Antibody changes at the surface of an ArsR/SmtB family transcription factor

The surface covered by this antibody Fv was made up of two helices, one near each end of the target chain, and the loops adjoining them. It mixed charged side chains with patches of nonpolar ones. The target was a metalloregulator of the ArsR/SmtB family from Roseibium. All structures and outcomes described here are a structural model's predictions, plausible but unverified by experiment.

Target sequence: MCSATTEGLVPSEDERLATVYRALAHPARLAILRRLRSEPGACCGDIVKCLPLAQSTVSQHLQALKDAGLLMCQVKGRCCHYRVNEAGLQFARAASADFLDEIRIVDATGSSDKAITAVEQPPVCCPEGADP

Starting heavy and light chains: VH: EVQLQESGPSLVKPSQTLSLTCSVTGDSVRSGRRSWIRKFPGNKLEYMGYIDYNGSTFYHPSLKSRISITRDTSKNQYYLQLNSVTTEDTATYYCARHPLQYWGQGTSVTVSS VL: DIVLTQSPATLSVTPGDSVSLSCRASQSVYAVVHWYQQKSHESPRLLIKYVDFLNSGIPSRFSGSGSGTDFTLSINSVETEDFGMYFCQQRIGDLLTFGGGTKLEIK

Predicted starting complex, target first:
């Protein structure tokens, strides 16, 4: 069995994805990500000012997001300046979509086939494309 | 266990339509994104397009005017139709399921007079 | 359109050598790069997902790395079963594109 020899060096695909899900599974961490998207380079102290959380708690959230590959930081003096890690975000998006598509249960009635075919052609009800 | 197998003609004349079938076993053709890929002489791979679980299709821009991907869920099959072929369409054709872990064996198609 | 350029086109090695195969994207493709092996008379085989994830059943001598536009497939101590074609592939949106391939052959 070769599976045991590789787990200690590289996490399985499911383990890497599960790490992302665990990091995202907290409302405060979602809020932190939104804040850092709009204000990249914020320090922990800047983020604490915007959340009803202690600094040690915010620091733990930042570390969890960083460990999951969703944040990067650049140390300047005594402070990390955090920003969203775009590569980690793109991994999270693609791997999550691939996993969820793999386990999708298709409607036994076949309704998604017919519904999509019917919607594919928009009706000729658009009265002139002069809207723009 | 998921298996895909291509079938169709090995020789097609220029200007005709190439029609290939992918037969799926161990999985529903409605499950996942079903793709066609081809490998040219010289080992160049080209992603041709897909049909998705909901029947939506995507086609490579260079093929969009002459390609069609369809399916028949009652037969658990999906199809490639490529119109107006030329000798440049000579290739090995593969069906595959996204993520591209499951591939058929490939079928060699020659376009020649 | 994103172009993936693989180099070298052919790599001749002796079993036991360690090698690196290059894949360069014409623009950033982030972390959605996969690697395939195709031996003669076989279908492509998925080796590496998402730059650096080893697919199930693939020997640990294979590894991937890279970011942005530059990606590498490494084989530590090539075995005779490893000779064949190697392709990188990227996915942005609905279009998948493949690199031109590197042929790994016995010296």
């Amino acid at each position: 069995m070769c599976s045991a020899t590789t787990e200690g060096l590289v996490p399985s695909e499911d383990e890497r994805l599960a790490t992302v899900y665990r990091a995202l599974a907290h409302p405060a961490r979602l809020a932190i990500l939104r804040r850092l998207r709009s204000e990249p380079g914020a320090c922990c102290g800047d983020i604490v000012k915007c959340l009803p959380l202690a600094q040690s708690t915010v620091s733990q959230h930042l570390q969890a997001l960083k460990d999951a590959g969703l944040l990067m930081c650049q140390v300047k003096g005594r402070c990390c300046h955090y920003r969203v890690n775009e590569a980690g975000l793109q991994f999270a998006r693609a791997a999550s979509a691939d996993f969820l598509d793999e386990i999708r249960i298709v409607d036994a009635t076949g309704s998604s086939d017919k519904a999509i075919t019917a919607v594919e052609q928009p009706p000729v009800c658009c009265p002139e494309g002069a809207d723009p | 266990e998921v298996q895909l197998q291509e079938s169709g003609p090995s020789l097609v004349k220029p200007s005709q339509t190439l029609s290939l079938t992918c037969s799926v076993t161990g999985d529903s053709v409605r499950s996942g994104r079903r793709s066609w890929i081809r490998k040219f002489p010289g080992n160049k791979l080209e992603y041709m397009g897909y049909i998705d679980y909901n029947g939506s299709t995507f086609y490579h821009p260079s093929l969009k005017s002459r390609i069609s991907i369809t399916r028949d869920t009652s037969k658990n099959q999906y199809y490639l139709q490529l119109n107006s072929v030329t000798t440049e369409d000579t290739a090995t054709y593969y069906c595959a399921r996204h993520p591209l872990q499951y591939w058929g064996q490939g079928t060699s198609v020659t376009v020649s007079s | 359109d994103i172009v993936l350029t693989q180099s070298p086109a052919t790599l001749s090695v002796t079993p036991g050598d360690s090698v690196s195969l290059s894949c360069r994207a014409s623009q950033s493709v982030y972390a959605v790069v996969h690697w395939y092996q195709q031996k003669s008379h076989e279908s492509p085989r998925l080796l590496i997902k998402y730059v650096d994830f080893l697919n199930s059943g693939i020997p640990s001598r294979f590894s991937g790395s890279g970011s942005g536009t530059d990606f590498t497939l490494s084989i530590n101590s090539v075995e005779t079963e490893d000779f064949g074609m190697y392709f990188c592939q990227q996915r942005i949106g609905d279009l998948l594109t493949f690199g031109g391939g590197t042929k790994l052959e016995i010296k």

Numbering runs sequentially along each chain, without an antibody numbering scheme. Antibody residues are marked heavy or light. The model could not place the starting Fv on the target with confidence. Each new design was built from, and compared with, the best one so far, called the working design.

The first change, light Asp52Glu in CDR-L2, was predicted to be beneficial. The Fv now had a defined pose, in which light Glu52 formed a salt bridge with target Arg16. Glutamate carries the same charge as aspartate but reaches one carbon farther, which may have made the pairing possible, although there was no reliable earlier pose for comparison. This became the working design.

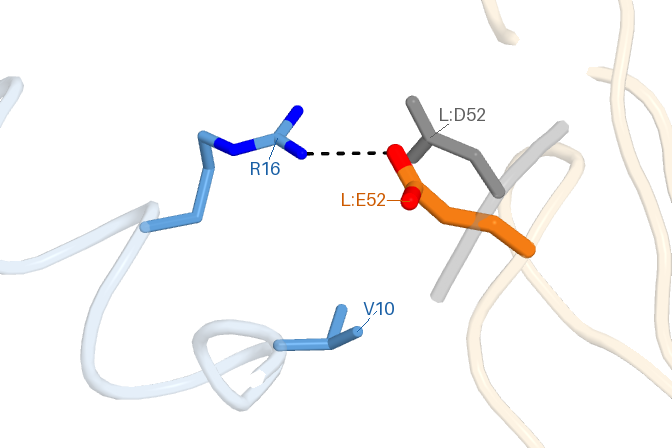
Light Asp52Glu with target Val10 and Arg16, showing the old side chain in gray, the new one in orange and target residues in blue. Dashes in these pictures mark polar contacts in a single prediction; the text counts only contacts that most of the models share.

Heavy Tyr53His, in CDR-H2, was predicted to be neutral. Histidine lay against target Arg104 as tyrosine had, suggesting that either flat ring could serve. Elsewhere, heavy His98 lost its hydrogen bond to target Asp98, at no evident net cost. The change was not kept.

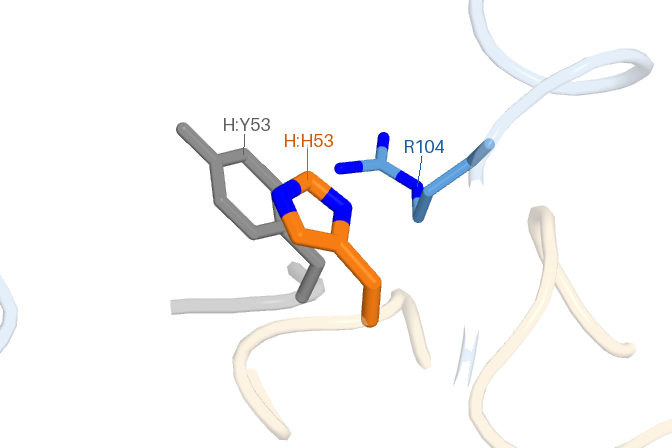
Heavy Tyr53His beside target Arg104.

With heavy Gly32Ile, in CDR-H1, the modelled interface improved. Glycine had made no consistent contact with the target, whereas isoleucine rested against target Asp101. A nonpolar side chain can pack on the carbon portion of an acidic residue, and the gain probably came from filling space that glycine left empty. The change was carried forward.

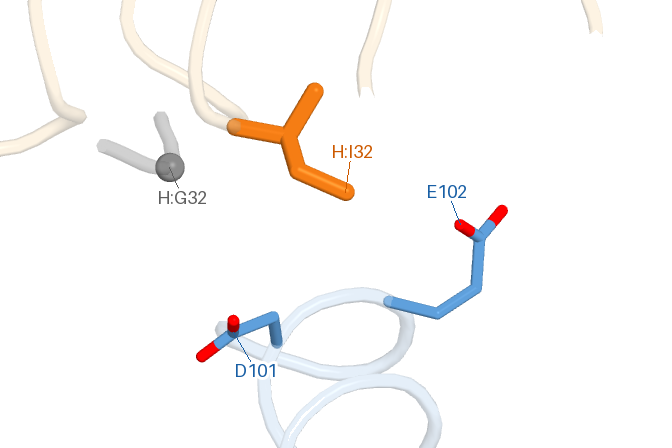
Heavy Gly32Ile with target Asp101 and Glu102.

Heavy Tyr53His was then tried with heavy Ile32 in place, and the calculation neither favored nor disfavored it. Both rings again met target Arg104, so the working design retained tyrosine.

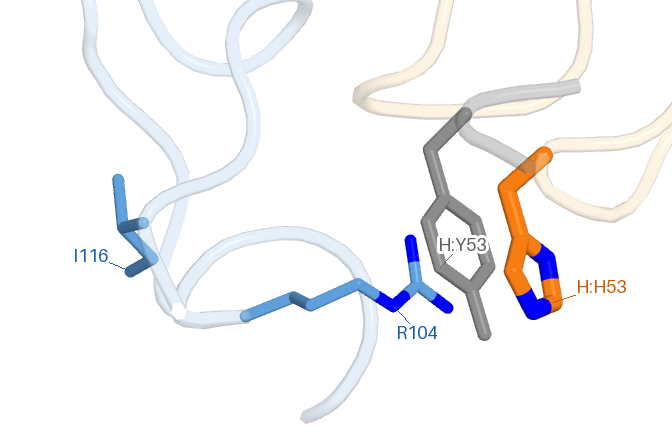
Heavy Tyr53His with target Arg104 and Ile116.

Light Val32Leu, in CDR-L1, was expected to help. Valine had touched target Gln90 and Ala94, while leucine packed only against Gln90. Nearby, light Phe53 gained a contact with target Pro11. The longer side chain may have let the light chain settle more comfortably, though its own contacts did not explain the gain. Leucine joined the working design.

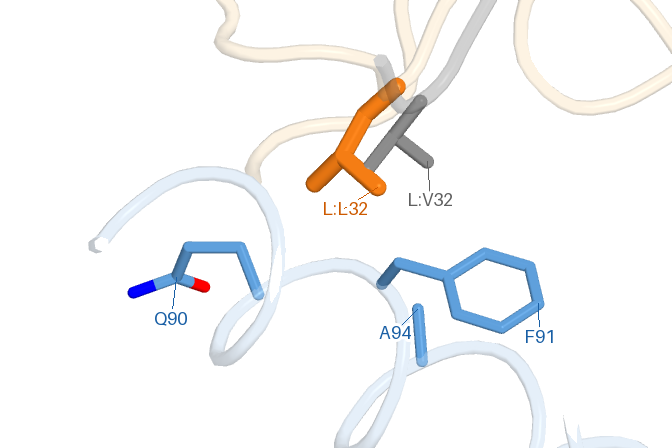
Light Val32Leu with target Gln90, Phe91 and Ala94.

The calculation disfavored light Tyr50Asn, in CDR-L2. Tyrosine had packed against target Glu13, Phe91, Ala94 and Ala95 and made a hydrogen bond to target Asp98, thereby touching both helices. Asparagine hydrogen-bonded to Glu13 and still met Phe91, but lost the alanines and Asp98. One new polar contact apparently could not replace the ring's breadth and reach, and tyrosine stayed.

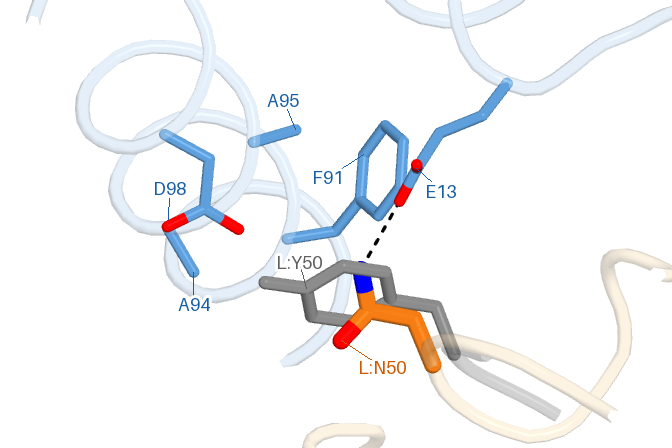
Light Tyr50Asn with target Glu13, Phe91, Ala94, Ala95 and Asp98.

Light Leu32Phe + light Glu52Gly was predicted to be severely damaging. In the working design, light Leu32 sat against target Gln90 and light Glu52 only grazed target Arg16. With both replaced, the model no longer found a reliable pose. The ring may have crowded the helix, or glycine may have loosened the loop while removing its charge, but the two effects could not be separated. Neither change was kept.

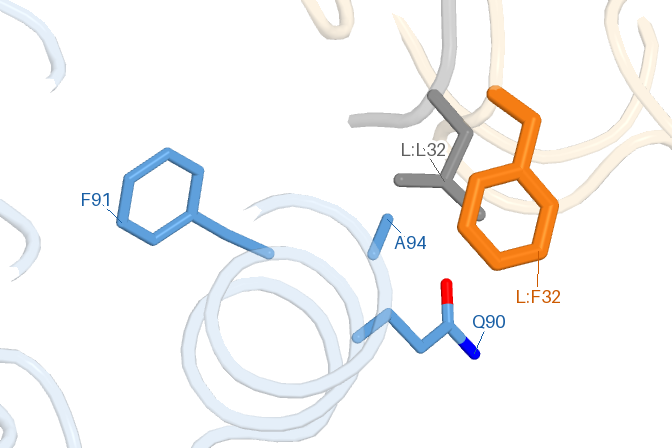
Light Leu32Phe, one of the paired changes, with target Gln90, Phe91 and Ala94.

Light Leu32Trp was expected to hurt considerably. Where leucine had simply packed against target Gln90, tryptophan hydrogen-bonded to it and also reached target Ala94. However, the Fv shifted on the target, and light Tyr30 lost its contact with target Ala87. The indole was probably too bulky to fit without displacing its neighbors, so the design was dropped.

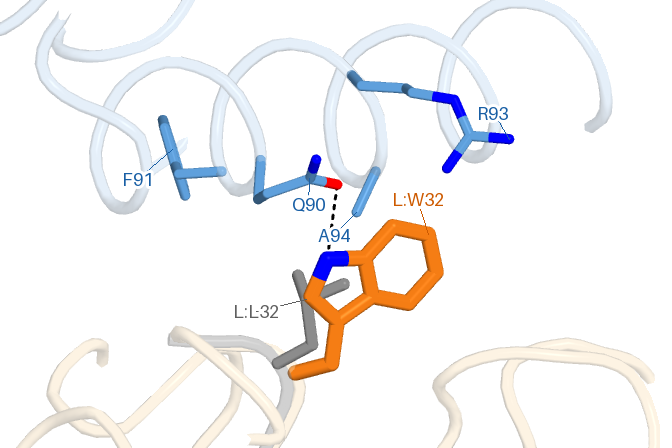
Light Leu32Trp with target Gln90, Phe91, Arg93 and Ala94.

With light Tyr50Ser, the modelled interface deteriorated sharply. Like asparagine, serine made a hydrogen bond to target Glu13 and touched target Phe91, while giving up tyrosine's contacts with target Ala94, Ala95 and Asp98. This time the pose also moved, perhaps because so small a side chain left too little to seat the loop. The working design was unchanged.

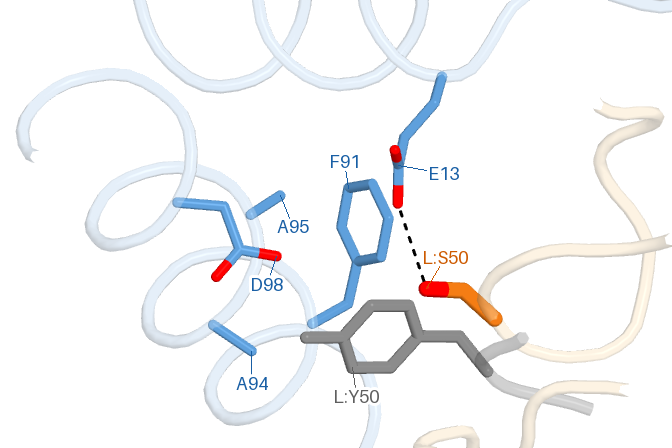
Light Tyr50Ser with target Glu13, Phe91, Ala94, Ala95 and Asp98.

Heavy Tyr53His + light Ala31Val was predicted to be advantageous. Histidine preserved the packing against target Arg104. In CDR-L1, alanine had made no lasting contact, while valine brushed target Ala87 and Phe91, a nonpolar patch suited to its methyl groups. The earlier neutral results for histidine pointed toward valine as the source of the gain, but they came from earlier working designs, and valine was never tried alone. Both changes were carried forward.

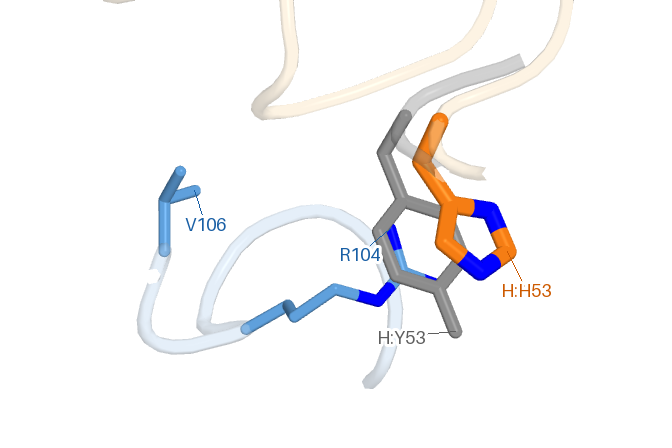
Heavy Tyr53His, one of the paired changes, with target Arg104 and Val106.

Light Leu32Asn was disfavored by the calculation. Leucine's packing against target Gln90 disappeared, and asparagine made only glancing contact with target Ala94. Heavy Pro99 gained packing against target Asp98, as did light Val31 against target Phe91, but these did not compensate. Since asparagine is close to leucine in shape, the result suggested that the site needed nonpolar surface as well as a suitable size. Leucine was retained.

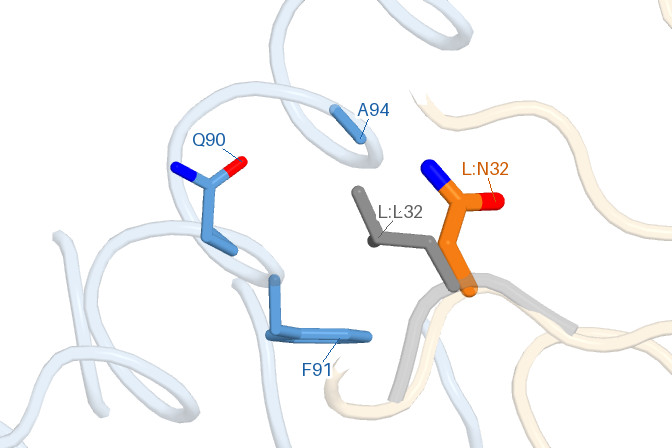
Light Leu32Asn with target Gln90, Phe91 and Ala94.

Heavy Arg97Asp + light Leu32Phe was predicted to be strongly deleterious. Heavy Arg97, in CDR-H3, had lightly touched target Glu102, and light Leu32 had packed against target Gln90. The new design could not be placed with confidence. Aspartate might have been repelled by this acidic stretch of the target, and phenylalanine might have been too large, as tryptophan seemed to be. Neither could be blamed alone, and both were discarded.

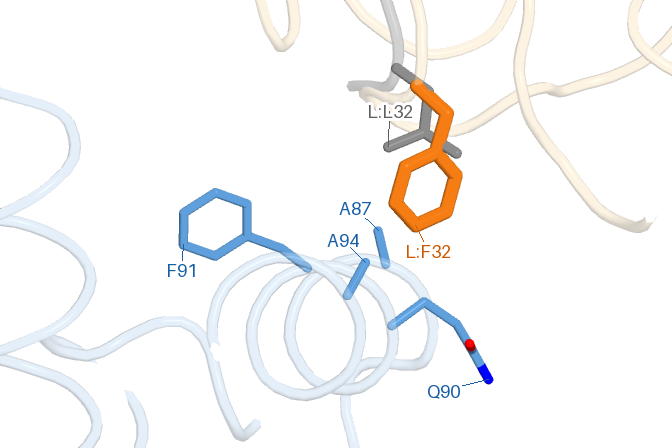
Light Leu32Phe, tried together with heavy Arg97Asp, beside target Ala87, Gln90, Phe91 and Ala94.

Light Tyr50Val was expected to hurt. Valine kept only the contact with target Phe91. It lost tyrosine's packing against target Glu13, Ala94 and Ala95, along with hydrogen bonds to target Asp98 and the Ala95 backbone. Taken with asparagine and serine, this suggested that a short side chain was inadequate here whether polar or nonpolar. Tyrosine remained.

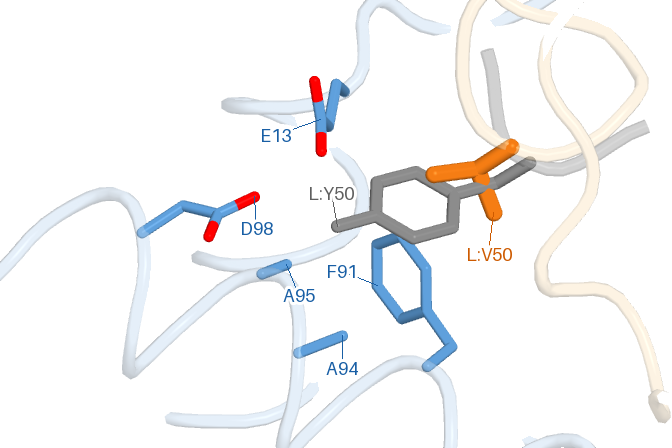
Light Tyr50Val with target Glu13, Phe91, Ala94, Ala95 and Asp98.

The calculation strongly disfavored light Tyr30Arg, in CDR-L1. Tyrosine had covered target Glu86, Ala87 and Gln90. Arginine still lay against Glu86 and Gln90, but lost Ala87 and formed no salt bridge with the glutamate. Heavy Pro99 picked up a contact with target Asp98. A flat ring probably suited this helix surface better than a flexible charged chain, though the contacts only partly explained so large a loss. The change was rejected.

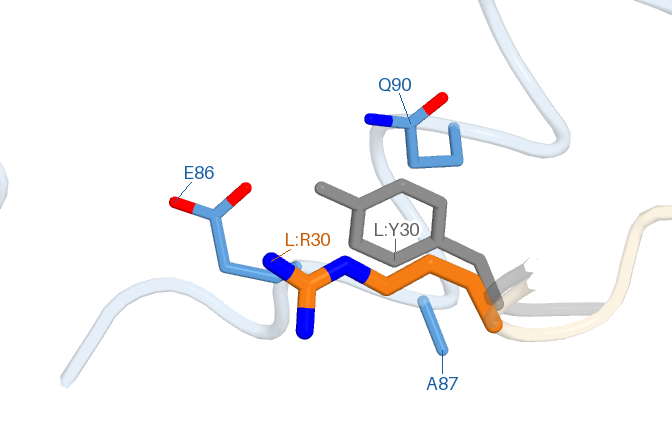
Light Tyr30Arg with target Glu86, Ala87 and Gln90.

Heavy Arg30Asn, in CDR-H1, was predicted to be tolerated, with no clear gain. Both side chains rested against target Gly110, and asparagine added a hydrogen bond to its backbone. Such a bond on a loop at the edge of the interface may offer little over bonding with water. The working design kept arginine.

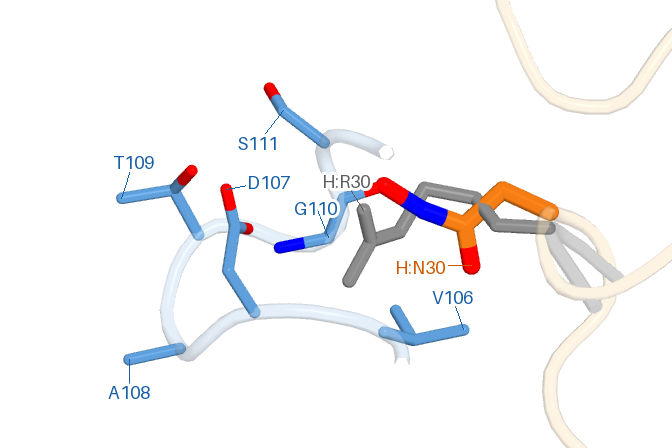
Heavy Arg30Asn with the target loop from Val106 to Ser111.

The best design overall therefore carried heavy Gly32Ile + heavy Tyr53His + light Ala31Val + light Val32Leu + light Asp52Glu. The calculation favored it far above the starting Fv and modelled its interface with confidence.

Final heavy and light chains: VH: EVQLQESGPSLVKPSQTLSLTCSVTGDSVRSIRRSWIRKFPGNKLEYMGYIDHNGSTFYHPSLKSRISITRDTSKNQYYLQLNSVTTEDTATYYCARHPLQYWGQGTSVTVSS VL: DIVLTQSPATLSVTPGDSVSLSCRASQSVYVLVHWYQQKSHESPRLLIKYVEFLNSGIPSRFSGSGSGTDFTLSINSVETEDFGMYFCQQRIGDLLTFGGGTKLEIK

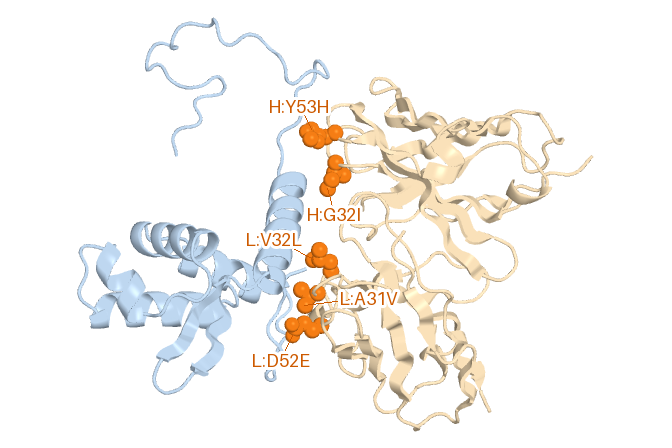
The whole final complex, with the target in pale blue, the Fv in pale orange and side chains that differ from the start as orange spheres.

The predictions favored a binder anchored by light-chain aromatic rings. Light Tyr50 bridged the two helices and hydrogen-bonded to target Asp98 and the Ala95 backbone, while light Tyr30 covered target Glu86, Ala87 and Gln90. Light Phe53, which was never varied, lay across target Pro11, Ser12, Glu13, Arg16 and Phe91. Medium-sized aliphatic side chains were favored at light position 32 against target Gln90 and at heavy position 32 against target Asp101, and possibly valine at light position 31.

Complementary charges surrounded this packing. Glutamate was favored over aspartate at light position 52, opposite target Arg16. Light Lys49 and light Arg91 formed salt bridges with target Glu13 and Asp98 respectively, although neither was varied. Heavy His98 also hydrogen-bonded to target Asp98, and the heavy Ser31 backbone to target Arg104. There was more latitude at heavy position 53, which accepted tyrosine or histidine, and at heavy position 30, which accepted arginine or asparagine.

The calculation argued against short side chains at light position 50, arginine at light position 30, and tryptophan or asparagine at light position 32. Phenylalanine at light position 32, glycine at light position 52 and aspartate at heavy position 97 were suspect, but appeared only in pairs. Throughout, the predictions favored well-fitted packing over a new hydrogen bond gained at its expense.